Engineer: The target is a BrnT family toxin from Acetobacteraceae, the toxin half of a toxin-antitoxin pair. The binder is a nanobody, and both chains are numbered sequentially.
Target sequence: MDIEWDEAKRRSNIAKHGLDFIDADLIFLGEHKIAQARTVSCEERWLATGMIHGLRAAVIFTMRGQTVRIISLRRSRHGE
Starting nanobody: QVQLQESGGGLVQAGGSLRLSCAASGRTLSTLTVAWFRQTPGKEREFVAAIRAGDDTPLYADSVKGRLTISRGNAKNTVSLQMNVLKPDDTAVYYCAARVASETSLKTYWGQGTQVTVSS

Modelled complex:
């Protein structure tokens, strides 16, 4: 499973949340839960939650064929 | 591009040990996240272990915690998987995978696999 992102969004995500999209791979490689999020611009969004270095985190993504496209990466919220 | 070759598979009795090795050419592994997956016929590849780029943080699937150890052999450009207390359920083809980052992506390069067979 390949992963892609917009580089400007990666940099803004680091500035905003302190989390790098490269580290989202740790969520997908480890134990995680996936839930469907709202569709945006006719494209389904998904949320995966898991651990990045002991921090519970959530990655918001879409599927482009077999490739995961990352939209954002943040700390998990309560109930996620 | 990176080319990966697994080695160290074979037949072993339950309770035994094997050491798998993943050797790379075309690129060094020392700066890459490297993972091991395994696959039995008719199933999807299952994550086993990974060693993270940068800080070498290991990650293990729950099914193998306490029995497997992943490590780097930077002088030989390898990543190894020490497998102890092997069980028949560990029988699978084991694949090495390297994650190569660019500005916009992580791409996965796979080895050809090595068979591990654990007899009772």
């Amino acid at each position: 499973m390949d992963i892609e992102w917009d580089e400007a969004k990666r940099r803004s995500n680091i500035a905003k949340h302190g989390l790098d999209f490269i580290d989202a791979d740790l969520i997908f490689l480890g134990e995680h839960k996936i839930a469907q999020a709202r569709t945006v611009s006719c494209e389904e969004r998904w949320l995966a939650t898991g651990m990045i270095h002991g921090l519970r985190a959530a990655v918001i993504f879409t599927m482009r064929g077999q490739t995961v496209r990352i939209i954002s990466l943040r700390r998990s919220r309560h109930g996620e | 591009q990176v080319q990966l070759q697994e080695s160290g598979g074979g037949l072993v009795q339950a309770g035994g040990s094997l050491r798998l090795s993943c050797a790379a050419s075309g690129r060094t592994l020392s700066t890459l996240t490297v993972a091991w997956f395994r696959q039995t016929p008719g199933k999807e590849r299952e994550f086993v272990a990974a060693i993270r780029a940068g800080d070498d943080t290991p990650l293990y699937a729950d099914s193998v915690k306490g029995r497997l150890t992943i490590s780097r052999g930077n002088a030989k450009n390898t990543v190894s998987l020490q497998m102890n207390v092997l069980k028949p359920d560990d029988t699978a083809v084991y694949y090495c995978a390297a994650r190569v980052a660019s500005e916009t992506s992580l791409k996965t390069y796979w080895g050809q696999g090595t068979q591990v067979t654990v007899s009772s």
How does this starting design sit?

Analyst: Its third loop does most of the work, lying along the target's first five residues. Binder L106 shares a backbone-to-backbone hydrogen bond with target I3 and rests on I3, W5 and D25. Binder E103 and T104 bond to W5 through their backbones, as T108 does to D2. R99 reaches the backbone of M1 and forms a salt bridge with D25. In the second loop, R52 pairs with the target's D23 and also meets L26 and H53, which T57 touches too. Binder F37, F47 and L59 cover L29. One blemish is binder D62, which sits near the target's E31, like charge facing like. Every pose and ranking here is computed by a structure prediction model; no assay has tested any of it, so real binding remains unknown.

Engineer: The first step combines R52H, R99V and K107G. What is at stake?

Analyst: R52 and R99 hold the contacts just described, and K107 lies against the target's D2. With all three substitutions, the modelled interaction gets much weaker, and the model finds no placement it trusts, so there are no new contacts to read. Valine cannot replace R99's charge opposite D25, which may contribute, but the three changes can't be separated. The starting design stays the incumbent.

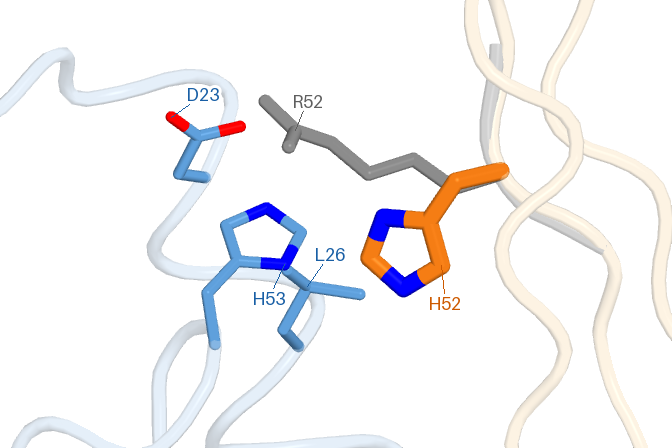
R52H near target residues D23, L26 and H53, with the old side chain in gray, the new one in orange and the target in blue, laid onto the earlier design's pose. Only one of the repeated predictions is pictured each time, with dashes for its possible hydrogen bonds; only those that persist from model to model count as bonds in the text.

Engineer: Next come R52T, R99Y, T104Y and S105Y together. T104 has its backbone bond to W5, and S105 rests on the target's E4. Do three tyrosines suit this surface?

Analyst: Not in this combination: predicted binding is far weaker, again without a dependable pose. Tyrosine is large and uncharged, so at 99 it gives up the attraction to target D25. That is a plausible part of the loss, not a proven one. The incumbent is unchanged.

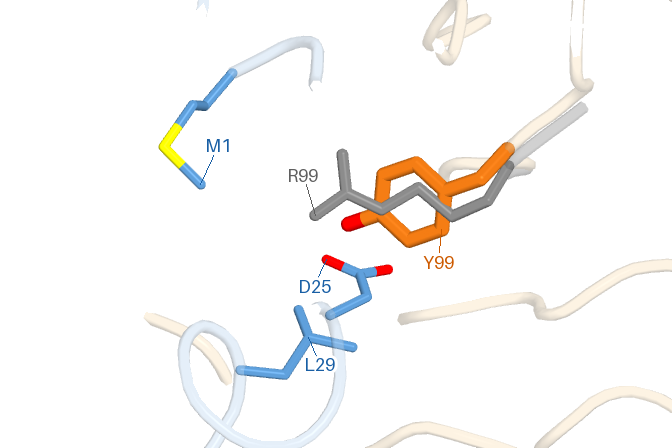
R99Y near target residues M1, D25 and L29, laid onto the earlier design's pose.

Engineer: This step is R99Y, T104I and L106F. L106 is the residue resting on target I3, W5 and D25. What does the model make of it?

Analyst: The modelled interaction weakens greatly, and no reliable placement emerges. R99 loses its charge once more, while phenylalanine puts a bulkier ring where leucine was. Either could hurt, and the step doesn't say which. The starting design remains the incumbent.

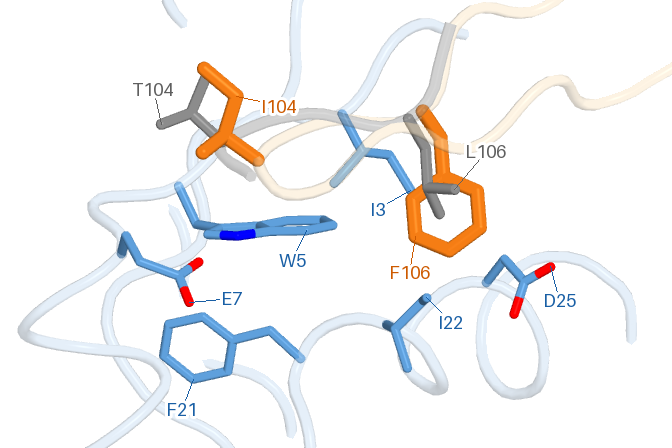
L106F and T104I near target residues I3, W5, E7, F21, I22 and D25.

Engineer: Now S105G with L106I, against the same incumbent. One removes a side chain that rests on the target's E4; the other only reshapes a greasy one.

Analyst: Predicted binding is stronger, so both substitutions carry forward. I106 keeps everything L106 had, including the backbone bond to target I3. G105 merely grazes I3, E4 and W5, and R52 loses its hydrogen bond to H53. On paper that is less contact, not more, so the contacts don't explain the gain.

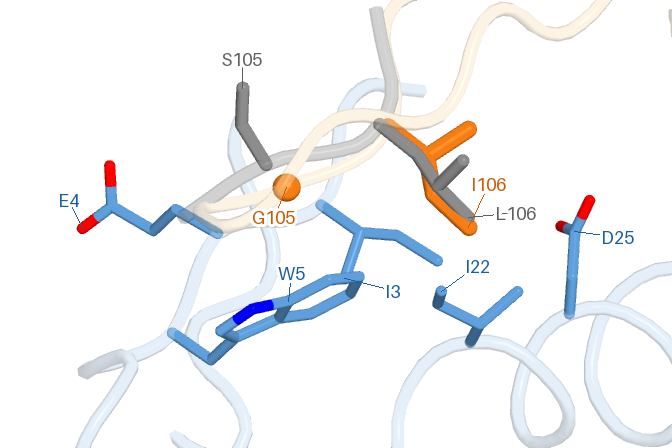
L106I and S105G near target residues I3, E4, W5, I22 and D25.

Engineer: On that new incumbent, L59E and S102A. What do those positions touch now?

Analyst: L59 has no steady contact in this pose, and S102 only brushes the target's W5 and I22. The modelled interaction gets weaker. Neither new residue finds a lasting contact, although K107 gains a salt bridge with target D2. A likely reason is that glutamate brings a charge close to the greasy L26 and L29, but S102A may share the blame. Both are dropped.

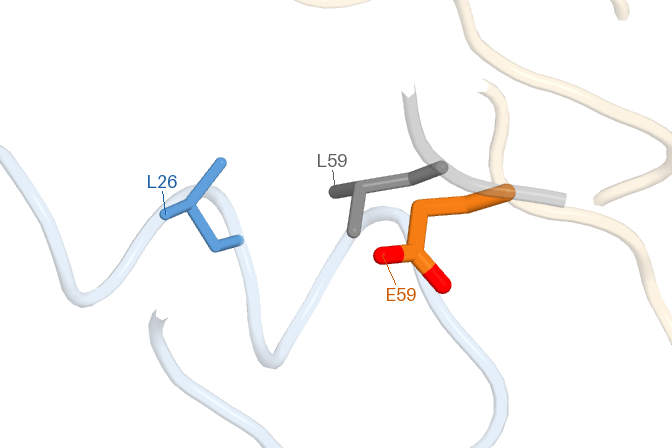
L59E near target residue L26.

Engineer: Then E103D and I106P. E103 bonds to target W5 through its backbone while its acid sits near the acidic E7. I106 has its bond to I3 and its greasy contacts.

Analyst: Here predicted binding is about level, and the incumbent stays. The pose shifts: P106 rests on target I3, E4 and W5 without the backbone bond to I3, and D103 only skims E7. The backbone bonds from T104 to W5 and T108 to D2 disappear, while D55 bonds to H53 and R99 leans on I3 and I22. Gains and losses seem to offset each other.

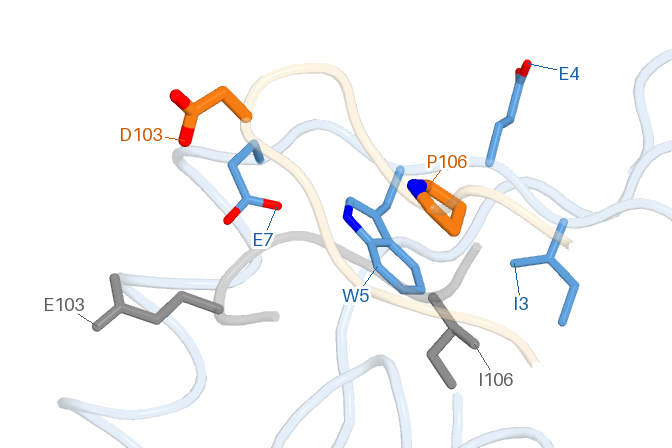
I106P and E103D near target residues I3, E4, W5 and E7, with the old binder laid onto the new pose.

Engineer: R52L, S102Q and K107A form the next step. In the incumbent, what would they replace?

Analyst: An arginine resting on the target's L26, a serine grazing W5 and I22, and a lysine grazing D2. The modelled interaction becomes much weaker, with no pose worth reading. Alanine removes the positive charge near acidic D2, which may matter, but nothing isolates it. None of the three is kept.

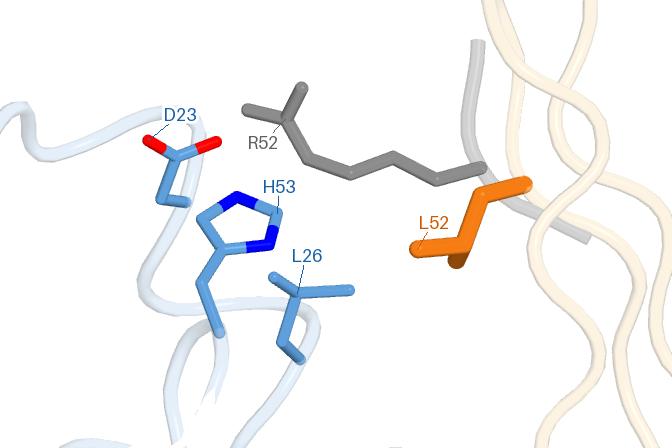
R52L near target residues D23, L26 and H53.

Engineer: What about R99V, A101L and K107R? R99 still holds target M1 and D25, A101 rests on I22, and K107 stays near D2.

Analyst: Predicted binding drops sharply, and the model can't place the variant with confidence. Valine again leaves D25 without its charged partner, the likeliest single loss, though the larger leucine at 101 could also contribute. The incumbent holds.

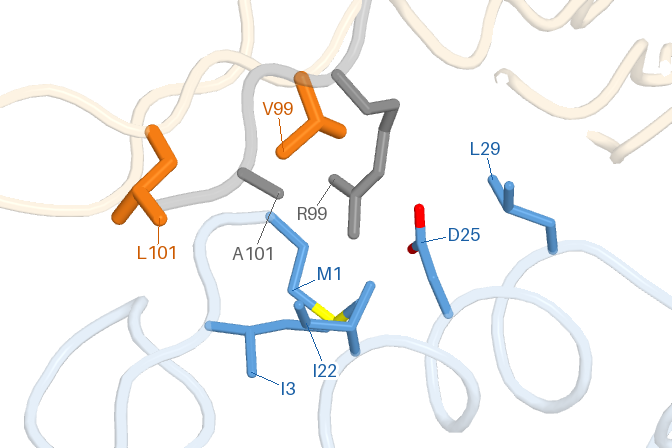
R99V and A101L near target residues M1, I3, I22, D25 and L29, laid onto the earlier design's pose.

Engineer: A35W, D55L and R99W add a lot of greasy surface. A35 has no steady contact, D55 brushes the target's H53, and R99 is as before. Does more surface help?

Analyst: The modelled interaction gets far weaker, even though this variant does have contacts to read. W35 lies on target L29, L55 on L26, and W99 on M1, I3 and D25. R52 even takes over the salt bridge with D25. So touching more residues isn't enough. Perhaps bulky, uncharged tryptophan is a poor stand-in for R99, but the three came together. All are discarded.

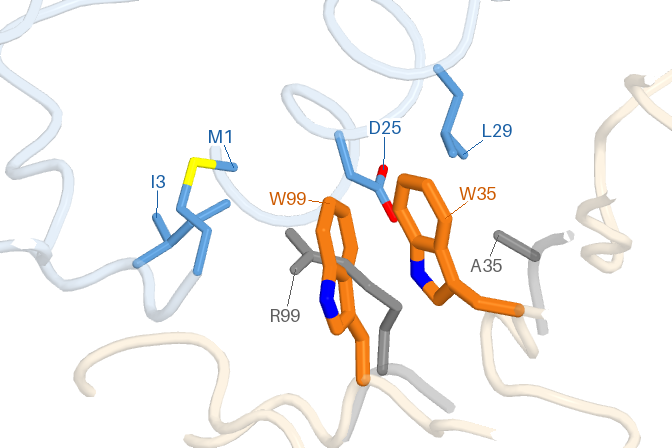
R99W and A35W near target residues M1, I3, D25 and L29.

Engineer: Next, G105Y and K107R. The glycine grazes the target's I3, E4 and W5, and the lysine grazes D2.

Analyst: Predicted binding is weaker, despite contacts that look richer. Y105 lies on target E4, R107 forms a salt bridge with D2, and R52 regains its hydrogen bond to H53. The large side chain at 105 may be costly where glycine fits, but that is only an inference. The incumbent keeps G105 and K107.

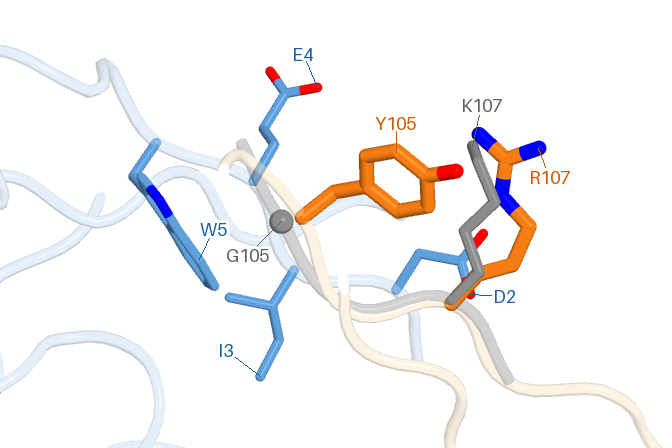
G105Y and K107R near target residues D2, I3, E4 and W5.

Engineer: R99Q is milder than the earlier changes there, since glutamine is still polar. It comes with T104S, at the residue whose backbone bonds to W5. Is polarity enough at 99?

Analyst: Apparently not: the modelled interaction is much weaker. Q99 just skims the target's D25 and L29, while S104 keeps its bond to W5. E103 settles on E7, and K107 gains a salt bridge with D2. Glutamine has no charge to pair with D25, the probable reason, though T104S isn't ruled out. Neither enters the incumbent.

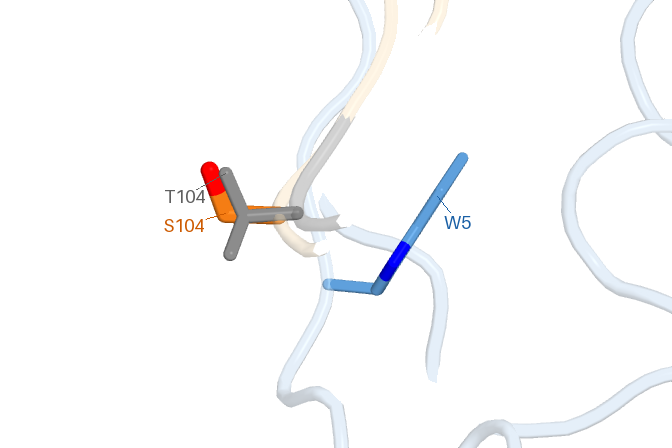
T104S near target residue W5.

Engineer: Then R99K keeps the charge, alongside R52M, S102I and I106Y. R52 rests on target L26, S102 skims W5 and I22, and I106 holds I3, W5 and D25.

Analyst: Predicted binding is again far weaker, with no trustworthy pose. A positive charge at 99 may therefore not be sufficient, but the bulky ring at 106 is just as suspect, and four substitutions blur the lesson. The incumbent doesn't move.

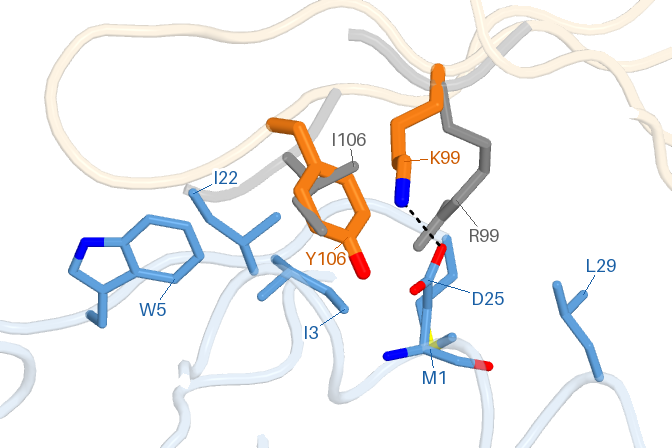
I106Y and R99K near target residues M1, I3, W5, I22, D25 and L29.

Engineer: Now three in the second loop: R52Y, A53R and T57E. R52 lies on target L26, while A53 and T57 have no steady contact.

Analyst: The modelled interaction gets much stronger, and all three join the incumbent. Y52 bonds to the target's D23 and rests on D23, L26 and H53. R53 lies on I22 and forms a salt bridge with D23, E57 bonds to H53, and so does the unchanged D55. Moving the positive charge to 53, where it can pair with acidic D23, is a reasonable explanation, but no single change earns the credit.

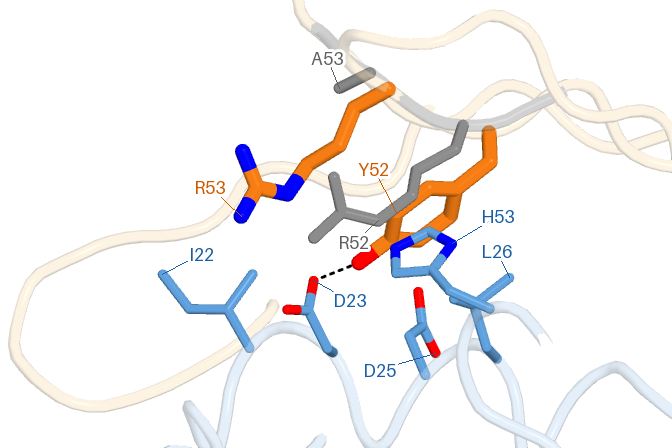
R52Y and A53R near target residues I22, D23, D25, L26 and H53.

Engineer: With those in place, A101L and G105E. A101 rests on the target's I22, and G105 only grazes its neighbors.

Analyst: Predicted binding is weaker. L101 does reach W5 as well as I22, and K107 now rests on D2, but D55 loses its bond to H53 and R99 its contact with L29. E105 lands against target E4, acid beside acid, and that repulsion probably hurts. The incumbent stands.

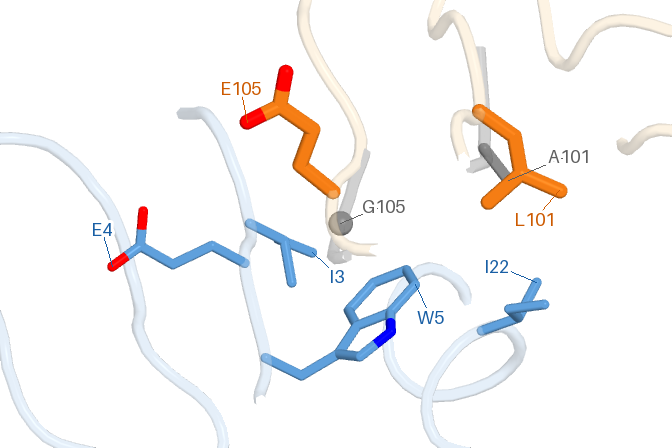
G105E and A101L near target residues I3, E4, W5 and I22.

Engineer: Y52Q and T104F follow. Y52 has its bond to target D23 and its contacts with L26 and H53; T104 has its backbone bond to W5.

Analyst: That step makes the modelled interaction weaker. Q52 keeps L26 and H53, even bonding to H53, but leaves D23. F104 retains the bond to W5, and L59 drops away from L26. The contacts leave the cause open. Y52 and T104 remain.

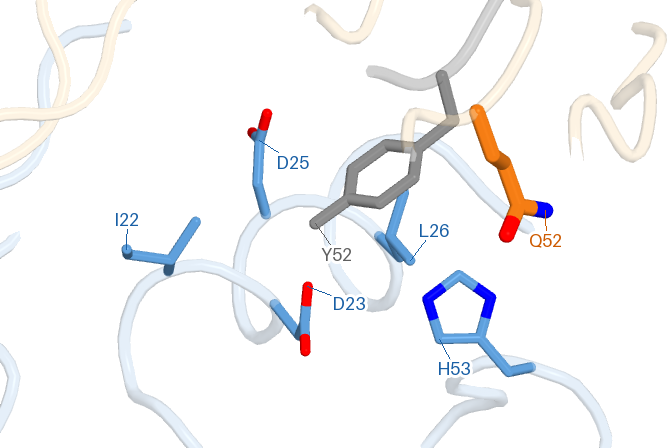
Y52Q near target residues I22, D23, D25, L26 and H53.

Engineer: The next step has four: L32D, Y52A, D55N and E103T. L32 touches nothing steadily, Y52 is as described, D55 bonds to target H53, and E103 bonds to W5 through its backbone and lies on E7.

Analyst: Predicted binding is stronger, and all four carry forward. A52 rests only on L26, and R53 loses its salt bridge with D23, so contact with D23 looks dispensable. N55 keeps the bond to H53, T103 keeps both of its contacts, and D32 still touches nothing. Removing the acid beside target E7 is a sensible partial reason, but the four aren't separated.

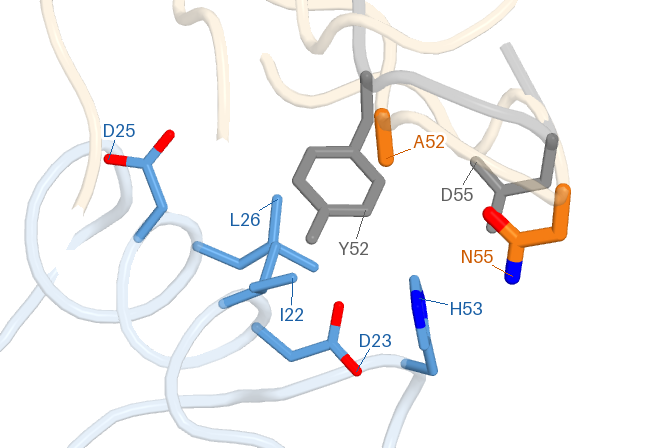
Y52A and D55N near target residues I22, D23, D25, L26 and H53.

Engineer: R53W, T103I, T104S and I106L come next. R53 rests on the target's I22. T103 and T104 hold W5, with T103 also on E7. I106 covers I3, W5, I22 and D25.

Analyst: The modelled interaction weakens severely. The backbone bonds to W5 and I3 all survive, but W53 has no steady contact, L106 leaves I22, and E57 loses its bond to H53. The lost cover over greasy I22 fits the result, without proving which substitution matters most. The incumbent is untouched.

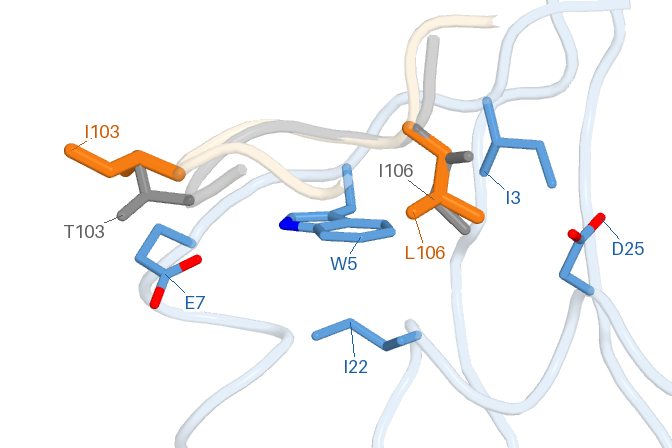
I106L and T103I near target residues I3, W5, E7, I22 and D25.

Engineer: A50D and T104N are next. A50 merely skims target L29, and T104 still bonds to W5.

Analyst: Predicted binding is much weaker, though both positions keep their contacts. Around them, T103 leaves E7, while T108 trades a hydrogen bond to D2 for one to the backbone of M1. An acid next to greasy L29 is a likely problem, but T104N could contribute. Both are rejected.

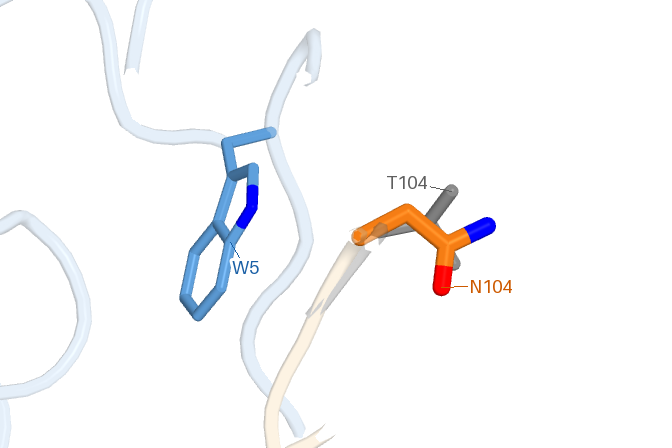
T104N near target residue W5.

Engineer: And T104I, I106P and K107T? The first two sit at the bonds to target W5 and I3, and K107 grazes D2.

Analyst: The modelled interaction gets weaker. I104 keeps its bond to W5, but P106 loses the one to I3 along with I22 and D25, and T107 touches nothing steadily. R53 gains salt bridges with D20 and D23, yet N55 and E57 let go of H53, and T103 lets go of W5. Those losses plausibly outweigh the new salt bridges. The incumbent survives.

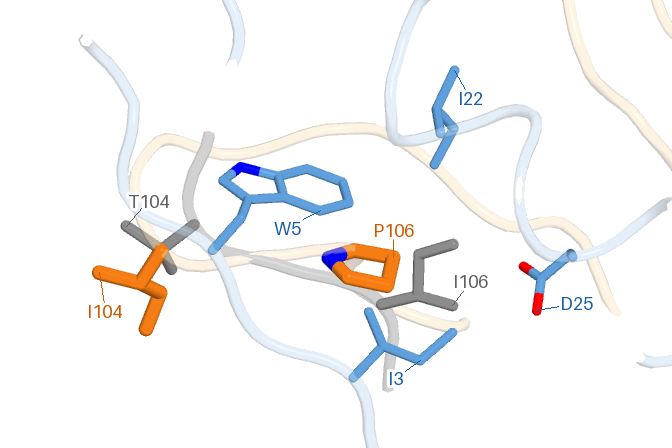
I106P and T104I near target residues I3, W5, I22 and D25.

Engineer: Which design finishes on top?

Analyst: The one from the step with L32D, Y52A, D55N and E103T, built on S105G/L106I and A53R/T57E. Its predicted binding is far stronger than the starting design's.
Final nanobody: QVQLQESGGGLVQAGGSLRLSCAASGRTLSTDTVAWFRQTPGKEREFVAAIARGNDEPLYADSVKGRLTISRGNAKNTVSLQMNVLKPDDTAVYYCAARVASTTGIKTYWGQGTQVTVSS

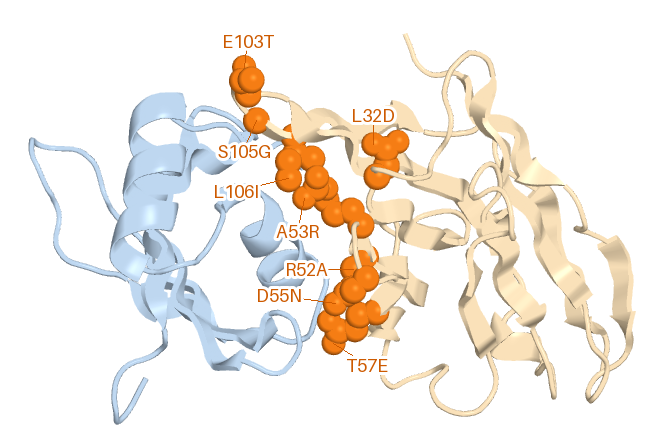
The whole final complex, with the target in pale blue, the binder in pale orange and the side chains that differ from the start as orange spheres.

Engineer: So what does this target want from a binder?

Analyst: The predictions favor a third loop that lines the target's first five residues. At 99 they favor arginine, bonding to the backbone of M1 and pairing with D25: valine, tyrosine, tryptophan, glutamine and lysine all appear in much weaker steps, though never alone. At 106 they favor isoleucine, a compact greasy residue against I3, W5, I22 and D25. Phenylalanine, tyrosine and a return to leucine come with large losses, and proline ranges from neutral to worse, always in company.

Engineer: And the rest of that loop?

Analyst: Keep 105 as glycine, since tyrosine and glutamate there both accompany weaker predictions. Keep T104, because every replacement sits in a weaker step even when the bond to W5 survives, for reasons the contacts don't show. Small A101 suits I22 better than leucine seems to, and K107 is best left alone. An uncharged residue such as T103 looks suitable beside E7.

Engineer: What about the second loop?

Analyst: A small A52 on L26, R53 over I22, and N55 and E57 bonding to H53 make up the favored set, though they arrived in groups. F47 and L59 give greasy cover to L29. Avoid adding acids near E4 or the L26 and L29 patch, and don't count on bulk or extra contacts alone: several steps gained contacts and still came out weaker. D62 near E31 remains an untested spot.